# A nanobody against a Bacteroidales nucleotidyltransferase domain protein

The starting design was a nanobody (VHH) with no well-defined way of sitting on its target, a polymerase beta nucleotidyltransferase domain-containing protein from Bacteroidales. All structures and binding effects described here were computed, not measured, and may be mistaken.

Target sequence, possibly one domain of the full protein: MYGLSDTVITDICSVFRSFPNIDKVLIFGSRAKGTYSEGSDIDLAAVGENITFNQLMDINIQIEDLGLLYKVDVVDYNKNVGTPIGEHIDRVGLLFYEKQ

Starting nanobody: QVQLQESGGGLVQAGGSLRLSCTASGRTFSIRLMGWFRQAPGKDREFVAAILWSRGTTDNAGSVKGRFTISRDNAKNTVYLQMNSLKPEDTAVYYCAAYARSGRGTGIKYDYWGQGTQVTVSS

Backbone model:
Amino acid sequence: MYGLSDTVITDICSVFRSFPNIDKVLIFGSRAKGTYSEGSDIDLAAVGENITFNQLMDINIQIEDLGLLYKVDVVDYNKNVGTPIGEHIDRVGLLFYEKQ
Amino acid sequence: QVQLQESGGGLVQAGGSLRLSCTASGRTFSIRLMGWFRQAPGKDREFVAAILWSRGTTDNAGSVKGRFTISRDNAKNTVYLQMNSLKPEDTAVYYCAAYARSGRGTGIKYDYWGQGTQVTVSS
């Protein structure tokens, strides 16, 4: 899905499960549009209440510790509403993770 | 473990620029995040900017957004703070800090601190 193995998706989702204020995560960029190449980045937008800078950096560090072969970028959706990035997410974003 | 050395502070006129440097030594492979903090006389230490070491993602405090830029040179184990359009209220001791723990999911707590470098902005 999105050109990613189930293992890659599961590992990334496990990081988000440790942050209960994150309700869902959207994938955007080339992998959501279907225009990706083999080495394309994984662009993610976290949707949740009161996501702090420290929390966002902690998420990025935990994903880095997974040792994936992909560059994964996680942004705060709410901070990007009404910007070009936010409009892109609104247009092409697909569900990647949802809190249970 | 990790030692941090700041440099580049000094006296500058309002509207001027300075570039601070912070060089890390020791177990630098463990560094995940580096940042700058500052403390003015009689005030609490405040966050200025941080950079994610592996990817270069940055954030700045609102009070310096658009004026200060954090960057890094991984080959030199150095982070920089480019300070433009300096104001007298930017006068402070600037501290470099590093986070070197594996991710926990409970927040970032900086483990290592430099001794600080004085920046004085005259009107």

Residues are numbered sequentially along each chain, not by an antibody scheme. Every mutation was in the nanobody. Each round was built on and compared with the reference, meaning the best design up to that point.

## The three CDR loops

Round 1 combined Leu33→Glu + Arg55→His + Gly105→Asn, one mutation in each CDR. In this variant, the predicted bond with the target was weaker than in the reference. The set put a charge in place of a hydrophobic side chain, shortened a basic one and replaced a flexible glycine. Neither design had a reliable placement, so contacts could not explain the loss.

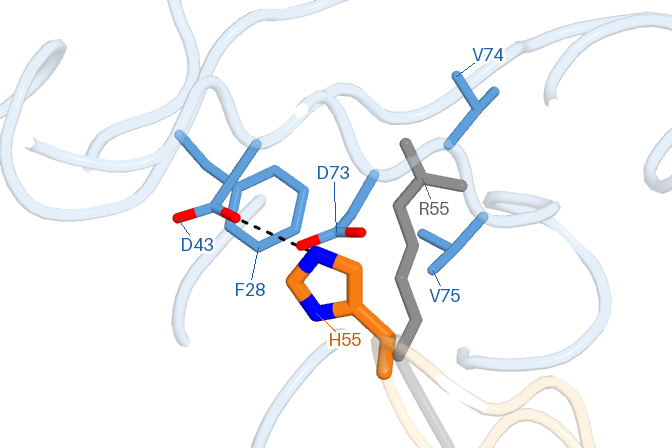
Arg55→His near target Phe28, Asp43, Asp73 and Val75, with the old binder laid onto the new pose, the old side chain in gray, the new one in orange and target residues in blue. Each close-up shows one of several predicted models, with close polar atoms joined by dashes; a bond that most other predictions lack is treated as absent in the text.

Round 2 tried Arg32→Asp in CDR1 + Ser102→Arg in CDR3. Next to the reference, this variant was predicted to bind worse. It reversed the charge at position 32 and added a positive charge at 102. The placement stayed uncertain, and the effects of the two could not be separated.

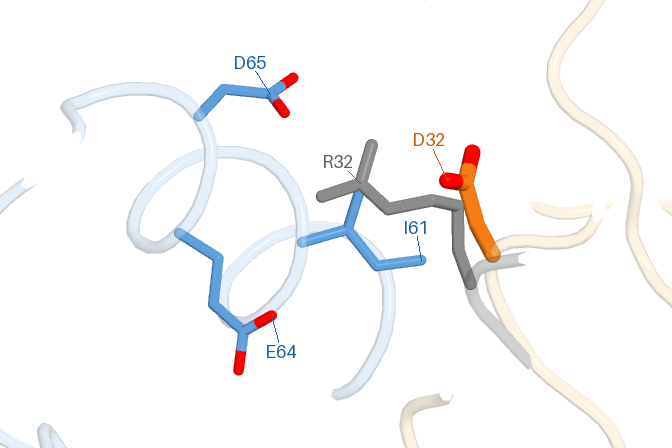
Arg32→Asp with target Ile61, Glu64 and Asp65.

Round 3 paired Leu52→Gln in CDR2 + Ser102→Gly in CDR3. Our model estimated that the pair diminished binding. Glutamine made position 52 polar, and glycine gave CDR3 more freedom to move, but again there were no dependable contacts to interpret.

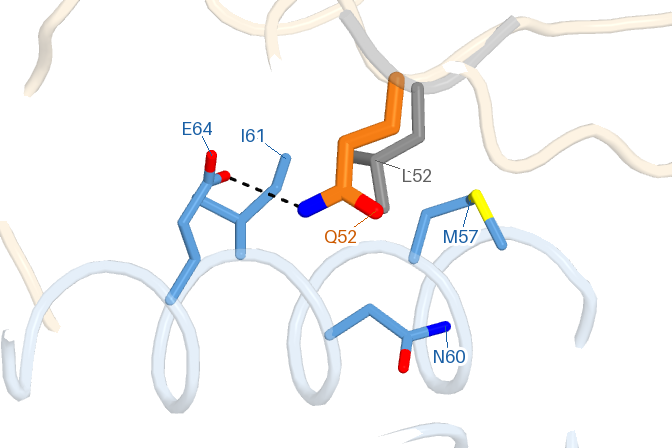
Leu52→Gln with target Met57, Asn60, Ile61 and Glu64.

Round 4 made a single CDR3 mutation, Tyr99→Arg. Following it, the nanobody was expected to bind more weakly. Exchanging the aromatic ring for a long, charged side chain left the placement unresolved, and the starting design remained the reference.

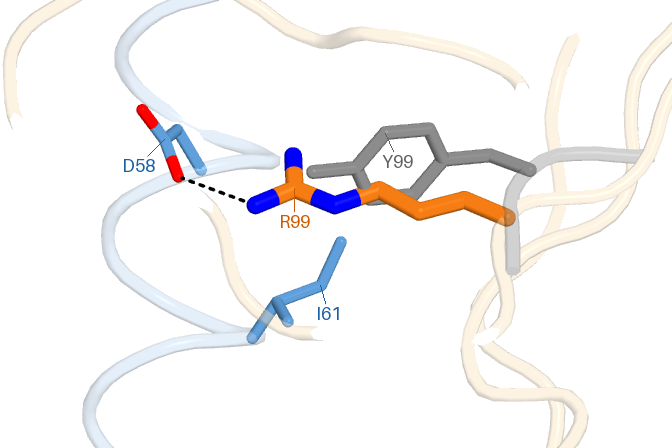
Tyr99→Arg with target Asp58 and Ile61.

Round 5 combined Phe29→Ser + Asp59→Glu + Tyr99→His, in CDR1, CDR2 and CDR3 respectively. The modelled bond with the target was stronger in this variant than in the reference. The nanobody now took up a defined position against a target helix. Its Glu59 lay against target Phe53, His99 grazed target Ile61, and Ser29 had no lasting contact. No one mutation could be credited, and all three were carried forward in the new reference.

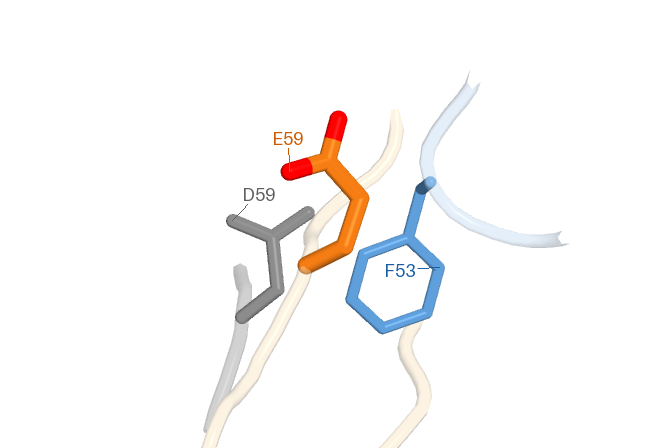
Asp59→Glu with target Phe53.

## CDR2 positions 52 to 55, and a CDR3 arginine

Round 6 tested Leu52→Ala. Compared with the new reference, the variant was predicted to bind worse. Leu52 had rested against Met57, Asn60 and Ile61 on the target helix, and with alanine the nanobody lost its defined placement. A lone methyl group probably could not cover this largely hydrophobic patch. Leucine stayed.

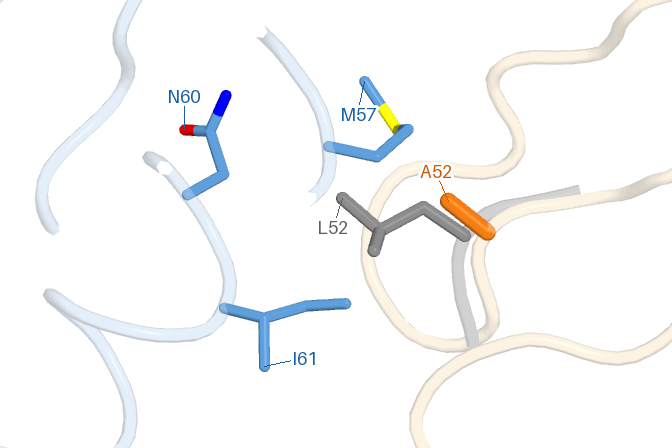
Leu52→Ala with target Met57, Asn60 and Ile61.

Round 7 paired Trp53→Leu in CDR2 + Arg104→Gly in CDR3. Our model estimated that together they boosted binding. Neither position touched the target consistently before or after, so direct contacts did not explain the gain. Removing bulky side chains may have let the loops settle differently. Elsewhere, the nanobody's Arg55 came up against target Lys71, bringing like charges close together. Both mutations were carried forward.

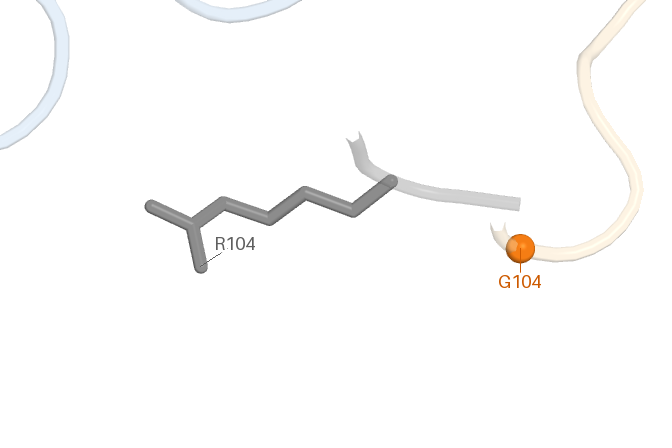
Arg104→Gly, with the old binder laid onto the new pose and no target residue near enough to be drawn.

Round 8 changed only Arg55→Leu. Following this mutation, the nanobody was predicted to bind more strongly. Arginine had formed a salt bridge with target Asp73 while lying next to the positive charge of target Lys71. Leucine gave up the salt bridge and nestled against target Asn60, Lys71 and Asp73, and the nanobody's Gly103 gained a backbone hydrogen bond to target Asp65.

Where opposite charges sit side by side on a target, a charged residue attracted to one can be repelled by the other. Leucine probably helped by removing that repulsion while still fitting against the lysine's hydrocarbon stem. This variant became the reference.

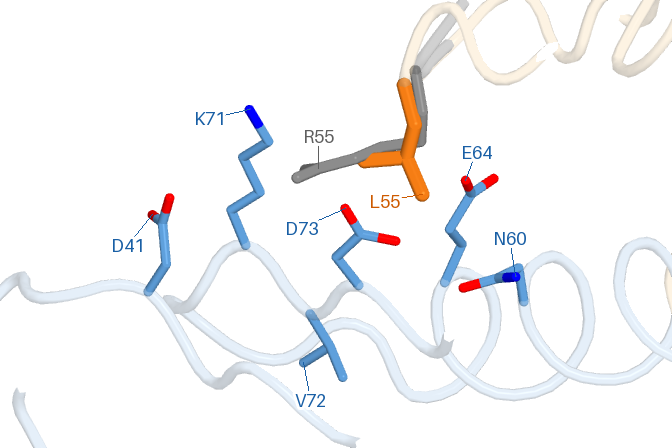
Arg55→Leu with target Asn60, Lys71 and Asp73 among the surrounding residues.

Round 9 combined Ser54→Ala + Leu55→Tyr. In this variant, the computed bond with the target was far weaker than in the reference. Ser54 had hydrogen-bonded to target Glu64, whereas alanine, lacking the hydroxyl, lay against target Asp73. Tyr55 hydrogen-bonded to target Asp43 and touched Asp73, Val75 and Ile85, leaving Asn60 and Lys71 behind.

The whole nanobody shifted. Its Arg32 came away from target Ile61, its Thr57 left target Met57, and its Gly103 lost the bond to target Asp65. The new tyrosine contacts apparently did not make up for the loosened hold on the helix, although either mutation could have caused the shift. Neither was kept.

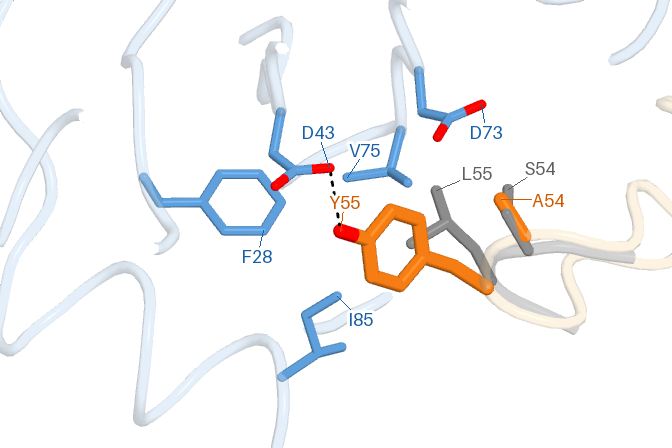
Ser54→Ala + Leu55→Tyr near target Asp43, Asp73, Val75 and Ile85, with the old binder laid onto the new pose.

Round 10 tested Ser54→Arg alone. Next to the reference, this variant was expected to bind far worse. Arginine might seem a natural partner for target Glu64, but it lay along that residue without forming a salt bridge and hydrogen-bonded to the backbone of target Val72. The serine's hydrogen bond was gone, as were the links from nanobody Glu59 to target Lys79 and from Gly103 to target Asp65. Together with round 9, this suggested that the site suited a short hydrogen-bond donor, so serine stayed.

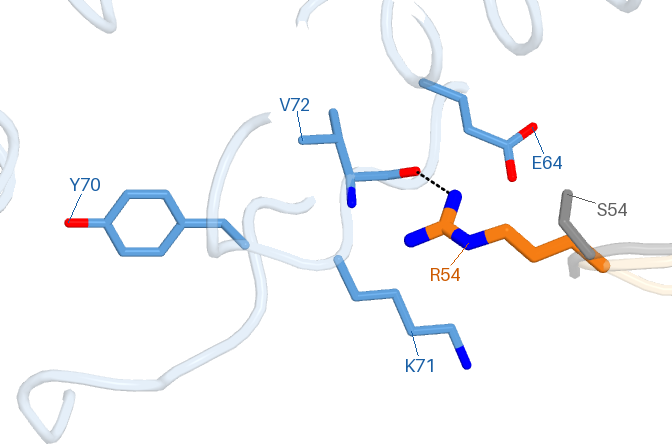
Ser54→Arg with target Glu64, Tyr70, Lys71 and Val72.

## Around target Phe53, Met57 and Asp65

Round 11 tried Glu59→Asp, restoring the starting residue. Our model estimated that this left binding about unchanged. Glutamate had both touched target Phe53 and formed a salt bridge with target Lys79. The shorter aspartate kept only the contact with Phe53, which suggested that the salt bridge added little in this design. The reference retained Glu59.

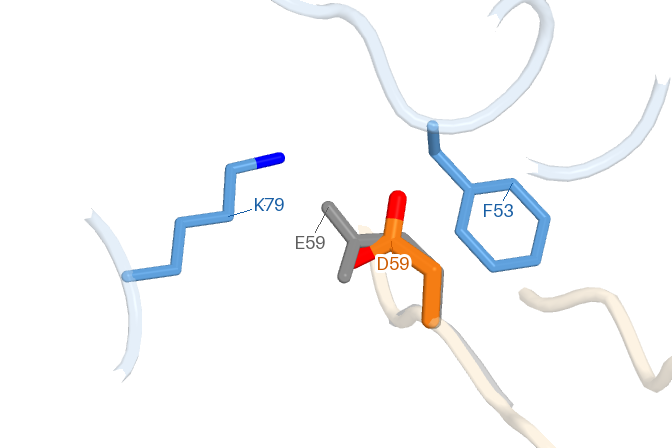
Glu59→Asp with target Phe53 and Lys79.

Round 12 paired Glu59→Val in CDR2 + Gly107→Asp in CDR3. Following these mutations, the nanobody was predicted to bind far more weakly. It no longer had a reliable placement. Valine removed the acidic group near target Lys79 and put a branched side chain where glutamate had met target Phe53. Gly107 had brushed target Asp58, so an aspartate there may have brought crowding and charge repulsion. Given round 11, the lost salt bridge alone was an unlikely cause, but the two mutations were not tested apart. Both were dropped.

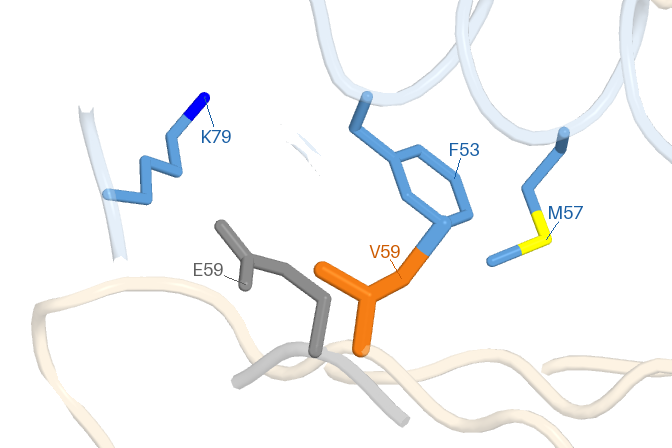
Glu59→Val with target Phe53, Met57 and Lys79.

Round 13 tested Gly103→Trp in CDR3. In this variant, the modelled bond with the target was about as strong as in the reference. The backbone hydrogen bond to target Asp65 disappeared, and tryptophan found no consistent contact of its own. That bond therefore seemed dispensable, and the large ring brought no apparent benefit. Glycine stayed.

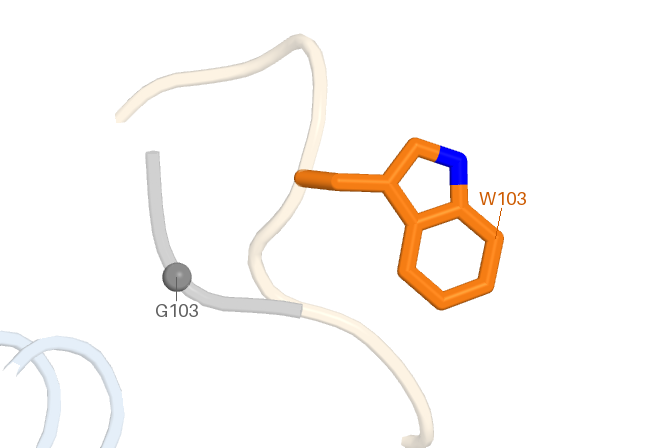
Gly103→Trp, with the old binder laid onto the new pose and no target residue within drawing range.

Round 14 combined Leu33→Phe in CDR1 + Thr58→Ser in CDR2. Against the reference, the variant was predicted to bind far worse. Phe33 met target Phe53 and Met57 just as leucine had, and position 58 still only skimmed target Phe53. The one loss was elsewhere, between nanobody Leu55 and target Asn60. The contacts did little to explain so large a drop. The bigger ring may have wedged the surfaces apart, or serine may have supported CDR2 less well. Neither mutation was kept.

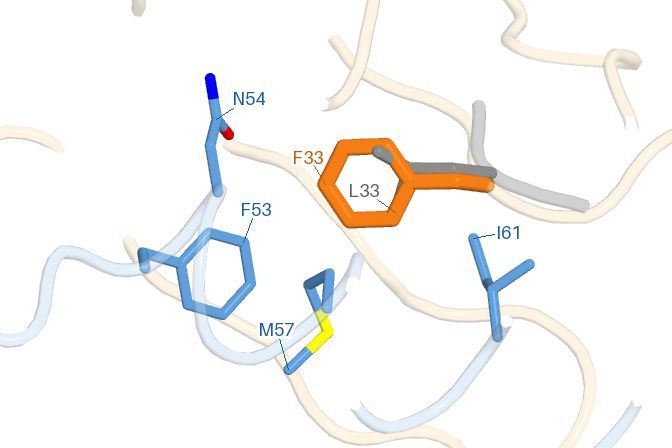
Leu33→Phe with target Phe53, Asn54, Met57 and Ile61.

Round 15 paired Ile31→Thr in CDR1 + Gly103→Arg in CDR3. Our model estimated that they did not appreciably change binding. Position 31 had no persistent contact with either side chain. Arg103 lost the backbone hydrogen bond to target Asp65 and touched it only lightly, while the nanobody's Arg101 gained a salt bridge to the same aspartate. As in round 13, this edge of the interface appeared tolerant of rearrangement. The reference stood.

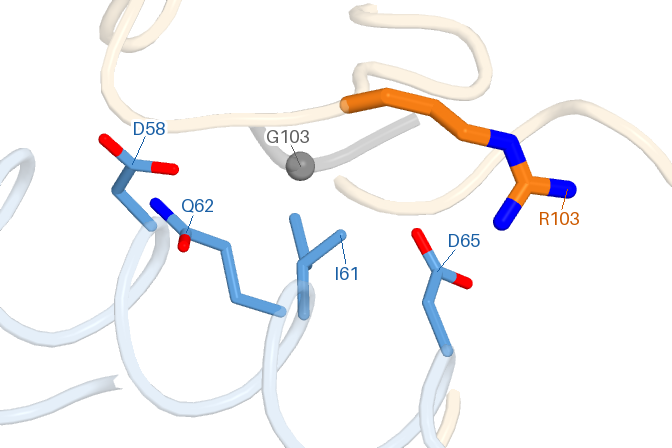
Gly103→Arg with target Asp58, Ile61, Gln62 and Asp65.

Round 16 tested Leu52→Val. Following this mutation, the nanobody was expected to bind far more weakly. As with alanine, the defined placement was lost, and with it leucine's fit against target Met57, Asn60 and Ile61. Valine is hydrophobic too, but it is shorter and branches closer to the backbone. The position therefore seemed to need leucine's reach and shape as well as its nonpolar character.

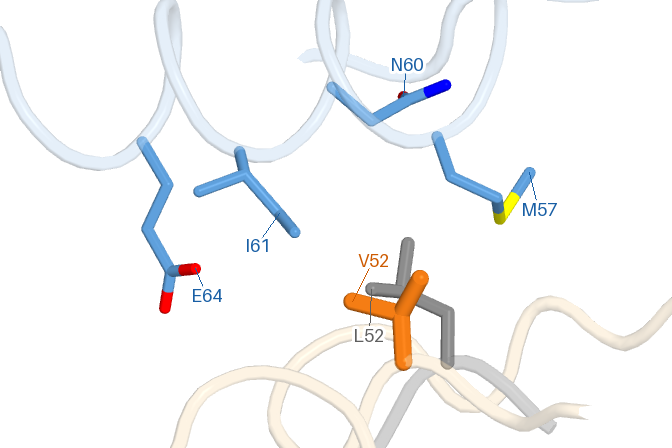
Leu52→Val with target Met57, Asn60, Ile61 and Glu64.

## The whole interface

The best design overall came from round 8 and carried Phe29→Ser + Trp53→Leu + Arg55→Leu + Asp59→Glu + Tyr99→His + Arg104→Gly. It was predicted to bind far better than the starting design, with moderate confidence in the modelled interface.

Final nanobody: QVQLQESGGGLVQAGGSLRLSCTASGRTSSIRLMGWFRQAPGKDREFVAAILLSLGTTENAGSVKGRFTISRDNAKNTVYLQMNSLKPEDTAVYYCAAHARSGGGTGIKYDYWGQGTQVTVSS

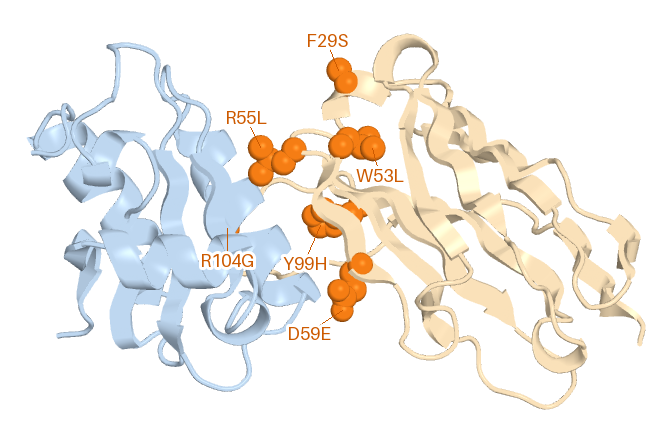
The final complex, with the target in pale blue, the nanobody in pale orange and the side chains that differ from the start as orange spheres.

The predictions favored a close, mostly nonpolar cover over the target's helical face at Phe53, Met57 and Ile61. Nanobody Leu52 had the clearest role, since both smaller replacements cost the design its placement. Around it, Leu33 met target Phe53 and Met57, Ala50 met Phe53, Thr57 met Met57, and Ile108 lay against Asn54, Met57 and Asp58. At position 55, beside target Lys71 and Asp73, uncharged leucine was preferred to arginine.

On the polar side, the favored arrangement had a small hydroxyl side chain at nanobody position 54 bonding to target Glu64. Arg32 lay against target Ile61 and formed salt bridges with Glu64 and Asp65, though it was never mutated alone. Either acidic residue served at position 59, and position 103 accepted very different side chains without a predicted gain.

The clearest things to avoid, by these predictions, were a shorter side chain at 52, arginine at 54, and a positive charge at 55 next to target Lys71. Larger aromatics at 33 or 55, alanine at 54, serine at 58, valine at 59 and aspartate at 107 also called for caution, although each was tested only alongside another mutation.